# Editing a Nanobody Against a MADF Domain, One Candidate at a Time

The target is a MADF domain-containing protein from Endopterygota, possibly one domain of a longer chain. MADF domains are best known from DNA-binding proteins. The site studied here poses a mixed chemical problem. Its helices carry many lysines (K30, K37, K42, K59, K63), interrupted by acidic E34 and E41, with greasy residues such as L27, I35 and V56 set among them. A binder has to satisfy charges of both signs and still find somewhere to bury nonpolar side chains.

Target: MSSKEGDLYQQLFLAYKGSHADLPAQLCRKNANEIWKSAKEKLKNKEKFKEHINDVIRKFKVKATKKKATMLSYFTQRGVSPSRLRYDGI

The binder is a nanobody, a single antibody domain that mostly makes contact through three loops, CDR1, CDR2 and CDR3. Its residues are numbered sequentially along the chain shown, not by an antibody scheme.

Starting binder: EVQLQASGGGLVQPGGSLRLSCAASGITFSSATFSWYRQAPGKQREVVATIGRDGSTYYQDSVEGRFTISRDMAKNTVYLQMNSLKPEDTAVYFCNARDISLSDDEYWGQGTQVTVSS

In silico complex, binder last:
């Protein structure tokens, strides 16, 4: 893995971990590795691979923002439902 | 549409066993990661076990050696075998599927209650 590819992987791992705060780091690393491997298998073109990984990183960052908003909504307007399940909802 | 149906919960004495099932439809079973989560009253939901696309598994420390996650590819079903149950395992258990190909598409089943009490 080149040093620039290693930097992109680290960004993916950190973004995944940031959007899954309730998961242990070991599981976050395992899941990020599966995403990386799957993308490498499907996307042989290096530009498309990078584009895909950056898009996934962006989506994880958006998910983390929604989780914070959901927690605030839950505290102010708690329904009887347990299902708001914290992250990303449901 | 994606549906996950969890079943197999119930009331059991300490030391007993239960097997939870999660039947999945509307998803490509071989391309998803499946997890069991649980949530006890007054506590945050937590991951209990995960089985990845390649069949590799993860267990929370408190259940390792007692719980086994598995899957039947022909039946599109994920299982959680729970042995040596303790009162601390009392919770609503949820099946979760995650498509890790392009996005964080996540799907949840309805919970099934597990109660471990003498």
């Amino acid at each position: 893995m080149s040093s620039k590819e290693g930097d992109l992987y680290q960004q993916l791992f950190l973004a995944y971990k940031g959007s899954h705060a309730d998961l242990p780091a070991q599981l976050c690393r395992k899941n990020a590795n599966e995403i990386w491997k799957s993308a490498k298998e499907k996307l042989k073109n290096k530009e498309k691979f990078k584009e895909h990984i950056n898009d996934v990183i962006r989506k994880f960052k958006v998910k983390a923002t929604k989780k914070k908003a959901t927690m605030l909504s839950y505290f102010t307007q708690r329904g009887v439902s347990p299902s708001r399940l914290r992250y990303d909802g449901i | 549409e994606v549906q996950l149906q969890a079943s197999g919960g119930g009331l059991v004495q300490p030391g007993g066993s239960l097997r939870l099932s999660c039947a999945a439809s509307g998803i490509t079973f071989s391309s998803a990661t499946f997890s069991w989560y649980r949530q006890a009253p007054g506590k945050q939901r937590e991951v209990v076990a995960t089985i990845g696309r390649d069949g590799s598994t993860y267990y929370q420390d408190s259940v390792e050696g007692r719980f086994t996650i598995s899957r039947d590819m022909a039946k599109n079903t994920v299982y959680l075998q729970m042995n040596s149950l303790k009162p601390e395992d009392t919770a609503v258990y949820f099946c979760n599927a995650r498509d890790i190909s392009l996005s964080d598409d996540e799907y949840w089943g309805q919970g099934t209650q597990v109660t471990v009490s003498s």

All structures and outcomes here are computed, not measured: each effect comes from comparing how a structure prediction model scored the interface with and without the edits. The starting binder had no confidently predicted placement on the target. Each candidate was made from the best design so far, called the reference. In each edit, the residue being replaced and its position stand before the arrow, and the new residue stands after it.

## 1. G52->P/Y58->K

As far as predicted binding to the target goes, G52->P/Y58->K was detrimental, and the reference stayed as it was. Both residues sit in CDR2. Neither the reference nor the candidate had a trustworthy pose, so no contacts explain the drop. One possible factor is that lysine gave up tyrosine's aromatic ring and added positive charge opposite a lysine-rich target.

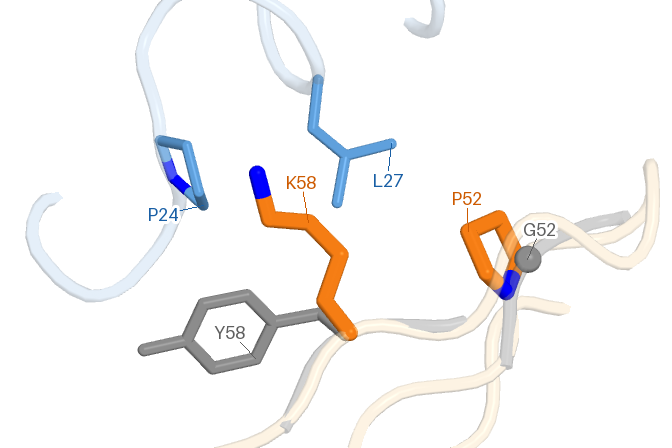
Close-up of G52->P/Y58->K near the target's P24 and L27, with the old side chains gray, the new ones orange, the target's residues blue, and the old binder laid onto the new pose. In every panel, a dashed line is a polar contact in that particular model; some don't hold up in repeat predictions, and the text doesn't count them.

## 2. Y58->G/D104->Y

With Y58->G in CDR2 and D104->Y in CDR3, the binder plausibly bound the target worse, according to the model. The reference was kept. Again there was no reliable pose before or after, so the contacts are silent. Glycine removed the whole side chain at 58 while tyrosine replaced an acid at 104, and the pair cannot be separated.

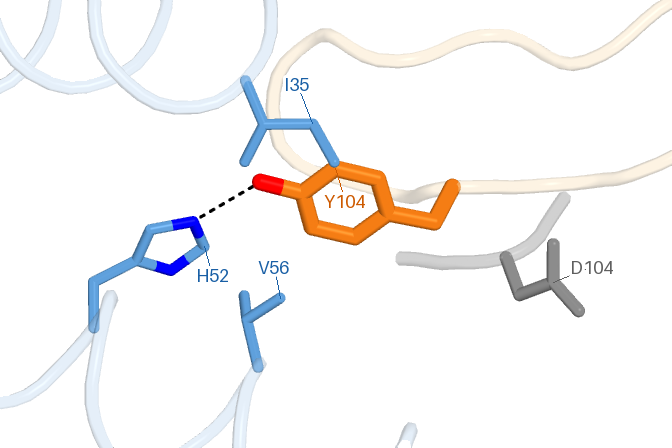
Close-up of D104->Y with the target's I35, H52 and V56, the old binder laid onto the new pose.

## 3. R53->K/E106->T

In the model, R53->K/E106->T left the binder about as sticky toward the target as before, so the reference did not change. R53 is in CDR2 and E106 in CDR3. Lysine preserves arginine's positive charge, whereas threonine discards glutamate's negative one. Without a confident pose on either side, the result says little about what these positions do.

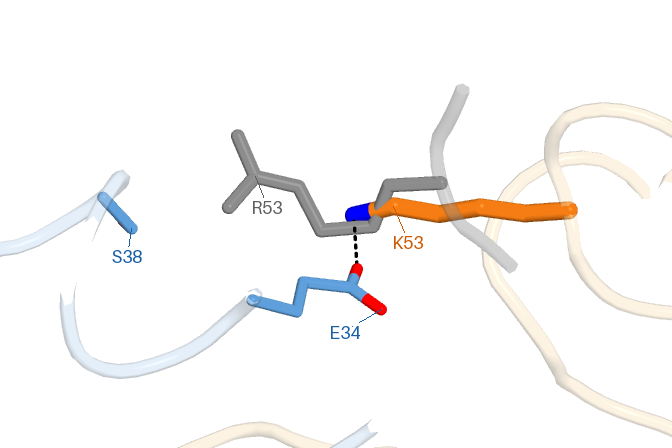
Close-up of R53->K with the target's E34 and S38.

## 4. S101->D/D104->P

S101->D/D104->P is worth a look, because it barely moved predicted binding to the target. The reference stayed in place. Both edits fall in CDR3, one adding an acid and the other removing one. The binder still had no dependable placement, so whether two effects cancelled or neither mattered remains open.

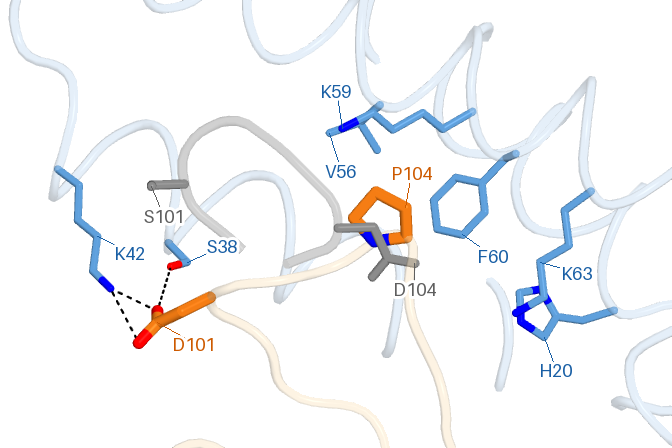
Close-up of S101->D/D104->P among the target's H20, S38, K42, V56, K59, F60 and K63.

## 5. T33->I/R98->L

Model output for T33->I/R98->L: greatly improved binding to the target. This candidate became the new reference, and a confident interface appeared with it. I33, in CDR1, packed against the target's N31 and E34; L98, in CDR3, packed against its I35. Both edits swapped a polar or charged side chain for a greasy one, which probably suits the nonpolar part of the site. Their shares of the gain are unknown.

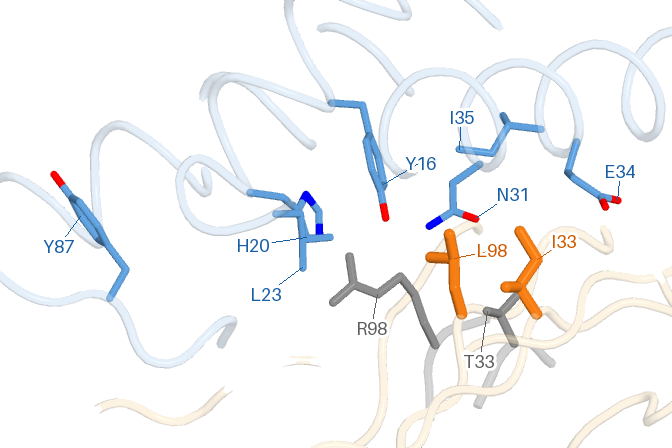
Close-up of T33->I/R98->L with the target's Y16, H20, L23, N31, E34, I35 and Y87.

## 6. G52->A/D54->Q

Predicted affinity for the G52->A/D54->Q variant stayed about the same, and the reference was retained. In CDR2, G52 had only grazed the target's K30 and E34, while A52 packed against E34. D54 had placed its negative charge near that same E34; neutral Q54 ended that but made no steady contact. R53 meanwhile lost hydrogen bonds to E34 and S38, which may have offset any benefit.

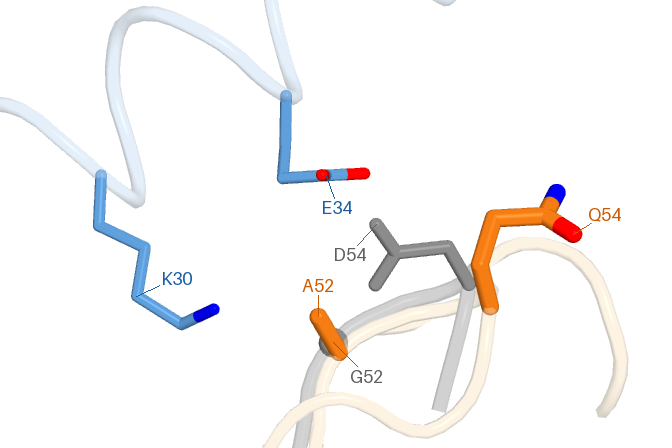
Close-up of G52->A/D54->Q with the target's K30 and E34.

## 7. I100->A/E106->K

As far as predicted binding goes, I100->A/E106->K was severely detrimental, so the reference stood. In CDR3, I100 had packed against the target's E34, I35 and S38, with a backbone hydrogen bond to S38. The much smaller A100 only grazed them. E106 had hydrogen-bonded to H20 and formed a salt bridge with K63; K106 held neither. Lost bulk and reversed charge are both likely contributors.

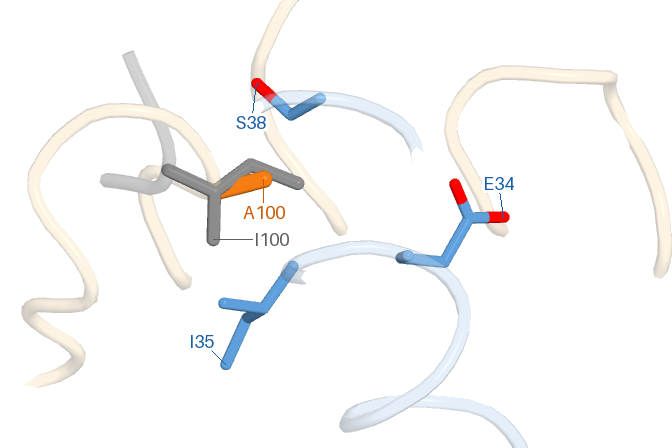
Close-up of I100->A with the target's E34, I35 and S38.

## 8. D104->E/E106->V

With D104->E/E106->V in place, the binder plausibly bound the target worse, by the model's estimate, and the reference was kept. D104 had hydrogen-bonded to the target's H52 and packed on V56. The longer E104 kept V56, added I35 and a backbone hydrogen bond to K59, but lost H52. Uncharged V106 gave up E106's links to H20 and K63, a likely cost on this basic patch.

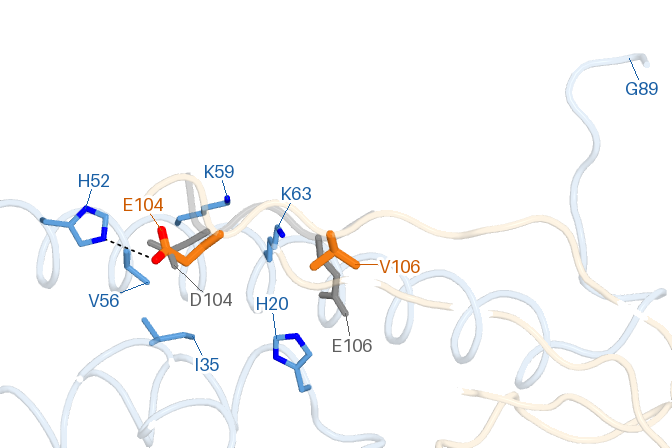
Close-up of D104->E/E106->V with the target's H20, I35, H52, V56, K59, K63 and G89.

## 9. R53->E/S101->L

In the model, R53->E/S101->L rendered the binder far less sticky toward the target. The reference remained, and the confident pose vanished. R53 had formed a salt bridge with the target's E41 and hydrogen bonds to E34 and S38, though its charge also sat near K42. Glutamate would face those acids with a like charge, a plausible cause. S101 had merely brushed K42, and the part played by L101 is unclear.

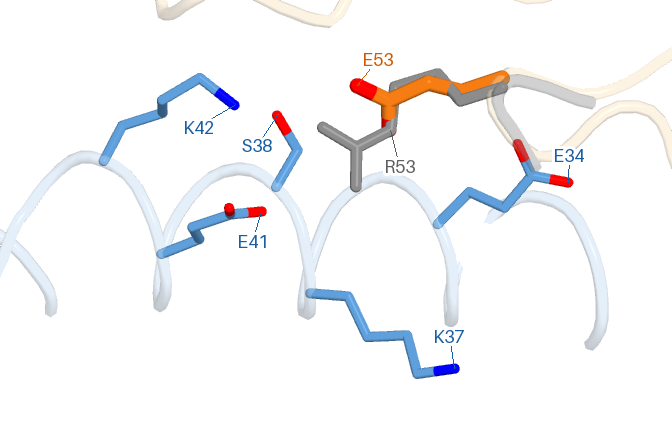
Close-up of R53->E with the target's E34, K37, S38, E41 and K42.

## 10. I33->T/I100->L

I33->T/I100->L is worth a look, because it impaired predicted binding to the target; the reference stayed. T33 restored the starting residue and only skimmed N31 and E34, where I33 had packed. L100 still packed on E34 and I35 and kept its backbone hydrogen bond to S38, but no longer packed on S38. The smaller, more polar threonine may have cost nonpolar contact, though the leucine could share the blame.

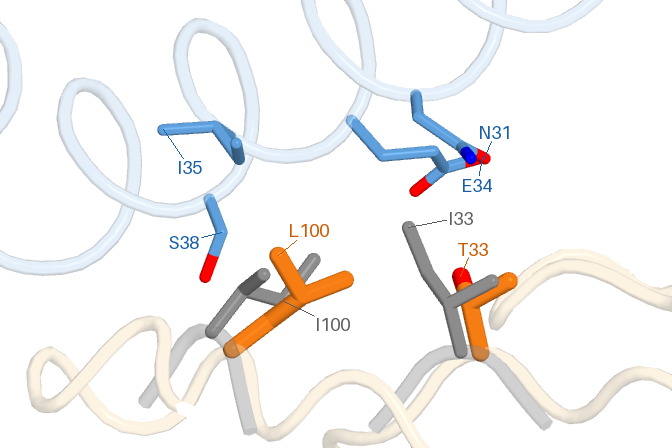
Close-up of I33->T/I100->L with the target's N31, E34, I35 and S38.

## 11. L98->R/S101->T

Model output for L98->R/S101->T: badly impaired binding to the target, with the reference unchanged. Arginine, the starting residue at 98, replaced L98's packing on I35 with a hydrogen bond to H20, and its positive charge came close to the target's K63. T101, like S101, made only marginal contact. The binder also shifted, and I100 lost its hold on S38. Trading a greasy contact for charge beside a lysine probably hurt.

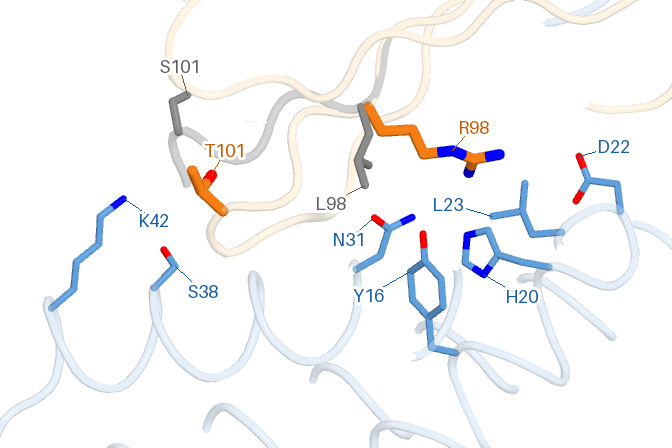
Close-up of L98->R/S101->T with the target's Y16, H20, D22, L23, N31, S38 and K42, the old binder laid onto the new pose.

## 12. S31->N/I100->V

Predicted affinity for the S31->N/I100->V variant went up, and it became the new reference. In CDR1, S31 had only brushed the target's K42; N31 hydrogen-bonded to it. V100 kept packing on I35 and S38, and kept the backbone hydrogen bond to S38, while letting go of E34. The larger polar side chain at 31 may have helped, but the two edits were never tested apart.

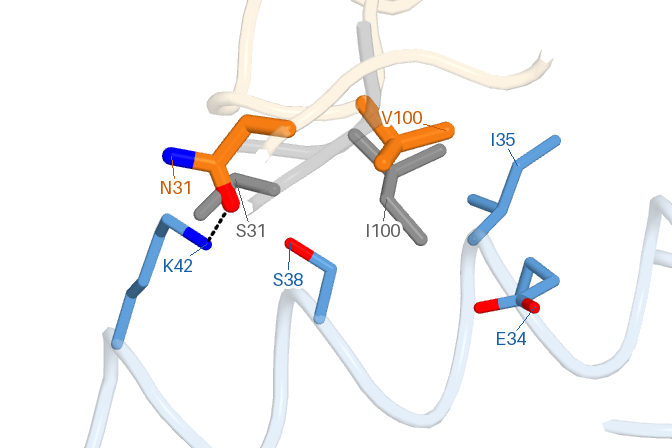
Close-up of S31->N/I100->V with the target's E34, I35, S38 and K42.

## 13. T28->D/G52->S

As far as predicted binding to the target goes, T28->D/G52->S was beneficial, and it became the reference. Residue 28, in CDR1, had no steady contact with the target before or after. S52 packed on E34, which G52 had only grazed. R53 also regained a hydrogen bond to S38, and D104 packed on I35. The contacts point toward serine's added side chain, but cannot rule out a contribution from D28.

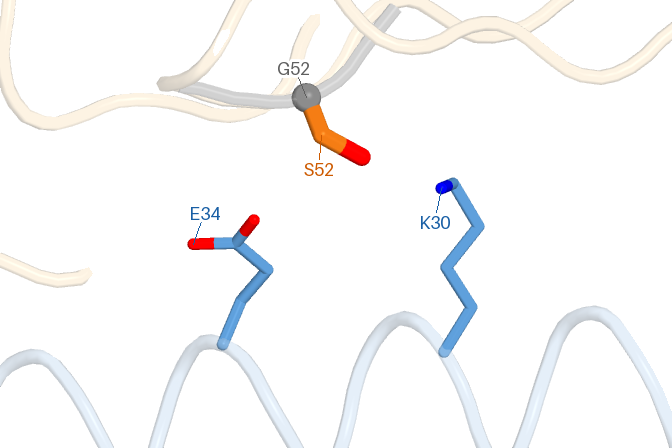
Close-up of G52->S with the target's K30 and E34.

## 14. S101->F/L102->M

With S101->F/L102->M in place, the binder plausibly bound the target worse, as modelled, and the reference held. L102 had packed on the target's A39, K42, L43 and H52. F101 took over that patch, M102 was left without steady contact, and the pose shifted. Hydrogen bonds from N31 to K42 and from R53 to S38 disappeared. The bulky phenylalanine probably displaced its neighbor without repaying those losses.

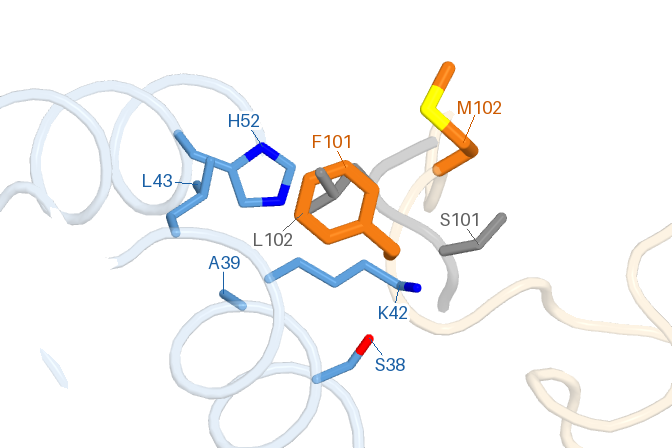
Close-up of S101->F/L102->M with the target's S38, A39, K42, L43 and H52.

## 15. R53->P/D104->P

In the model, R53->P/D104->P rendered the binder less sticky toward the target, and the reference stayed. P53 packed on E34 but lost R53's salt bridges with E34 and E41 and its hydrogen bond to S38. P104 kept its packing on I35 and V56 and the backbone hydrogen bond to K59, but not the hydrogen bond to H52. Proline cannot replace the charge of either residue, a likely reason for the drop.

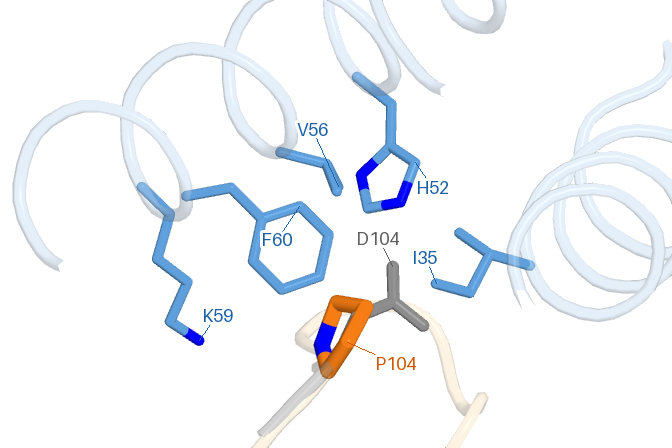
Close-up of D104->P with the target's I35, H52, V56, K59 and F60.

## 16. T57->V/D105->Y

T57->V/D105->Y is worth a look, because it impaired predicted binding to the target; the reference was kept. In CDR3, D105 had formed a salt bridge with K59, and Y105 found no steady partner. In CDR2, T57's faint touch on K30 also disappeared. Losing a negative charge opposite a lysine is the likelier cost, though V57 was not tested alone.

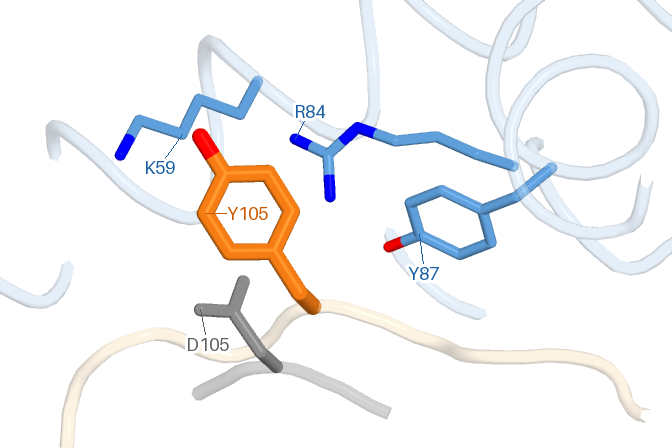
Close-up of D105->Y with the target's K59, R84 and Y87.

## 17. Y58->R/D104->W

Model output for Y58->R/D104->W: severely impaired binding to the target, so the reference stood. No confident pose survived. Y58 had packed on the target's L27, and D104 had engaged H52, K59, I35 and V56. Arginine brought positive charge to a lysine-rich surface, and tryptophan replaced a compact acid with a large neutral ring. Either could be responsible.

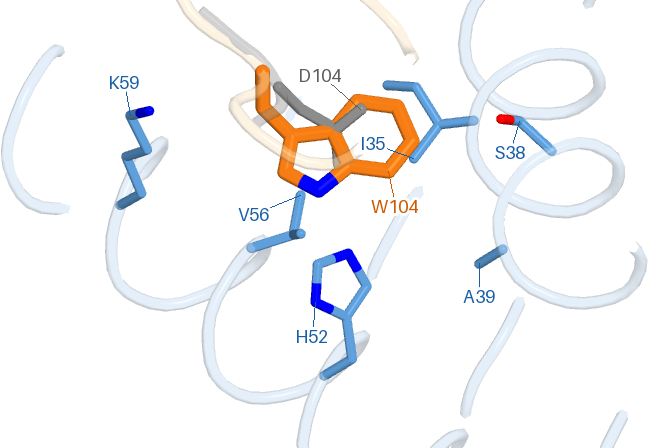
Close-up of D104->W with the target's I35, S38, A39, H52, V56 and K59.

## The resulting design

The best design overall was candidate 13, predicted to bind far better than the starting binder. It carries T28->D, S31->N, T33->I, G52->S, R98->L and I100->V.

Best design: EVQLQASGGGLVQPGGSLRLSCAASGIDFSNAIFSWYRQAPGKQREVVATISRDGSTYYQDSVEGRFTISRDMAKNTVYLQMNSLKPEDTAVYFCNALDVSLSDDEYWGQGTQVTVSS

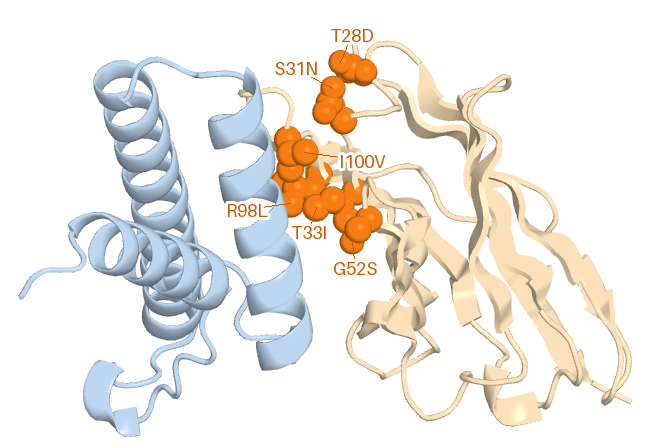
The whole complex, target pale blue and binder pale orange, with side chains that differ from the start shown as orange spheres.

## What this target wants from a binder

Every candidate changed two positions, so these lessons are what the predictions favor, not isolated effects.

For the nonpolar part of the site, they favor greasy side chains at binder positions 33, 98 and 100. I33 packs beside the target's N31 and E34, L98 on Y16 and I35, and V100 on I35 and S38. Polar or charged replacements at 33 and 98 coincided with losses, as did shrinking 100 to alanine. L102 covers A39, K42, L43 and H52, and Y58 packs on L27; all three replacements tried at 58 scored worse.

For the charged part, the sign matters. R53 suits the acidic E34 and E41, and both glutamate and proline there accompanied losses. On the lysine side, D104 reaches H52 and K59, D105 pairs with K59, and E106 hydrogen-bonds to H20. Once a confident pose existed, every edit at these three positions came with a worse prediction. N31 adds a hydrogen bond to K42, and a small serine at 52 fits beside E34.

What to avoid is positive charge near the target's lysines, negative charge at position 53, and bulk at 101 or 104. The evidence on bulk is the least certain, because other edits always came with it.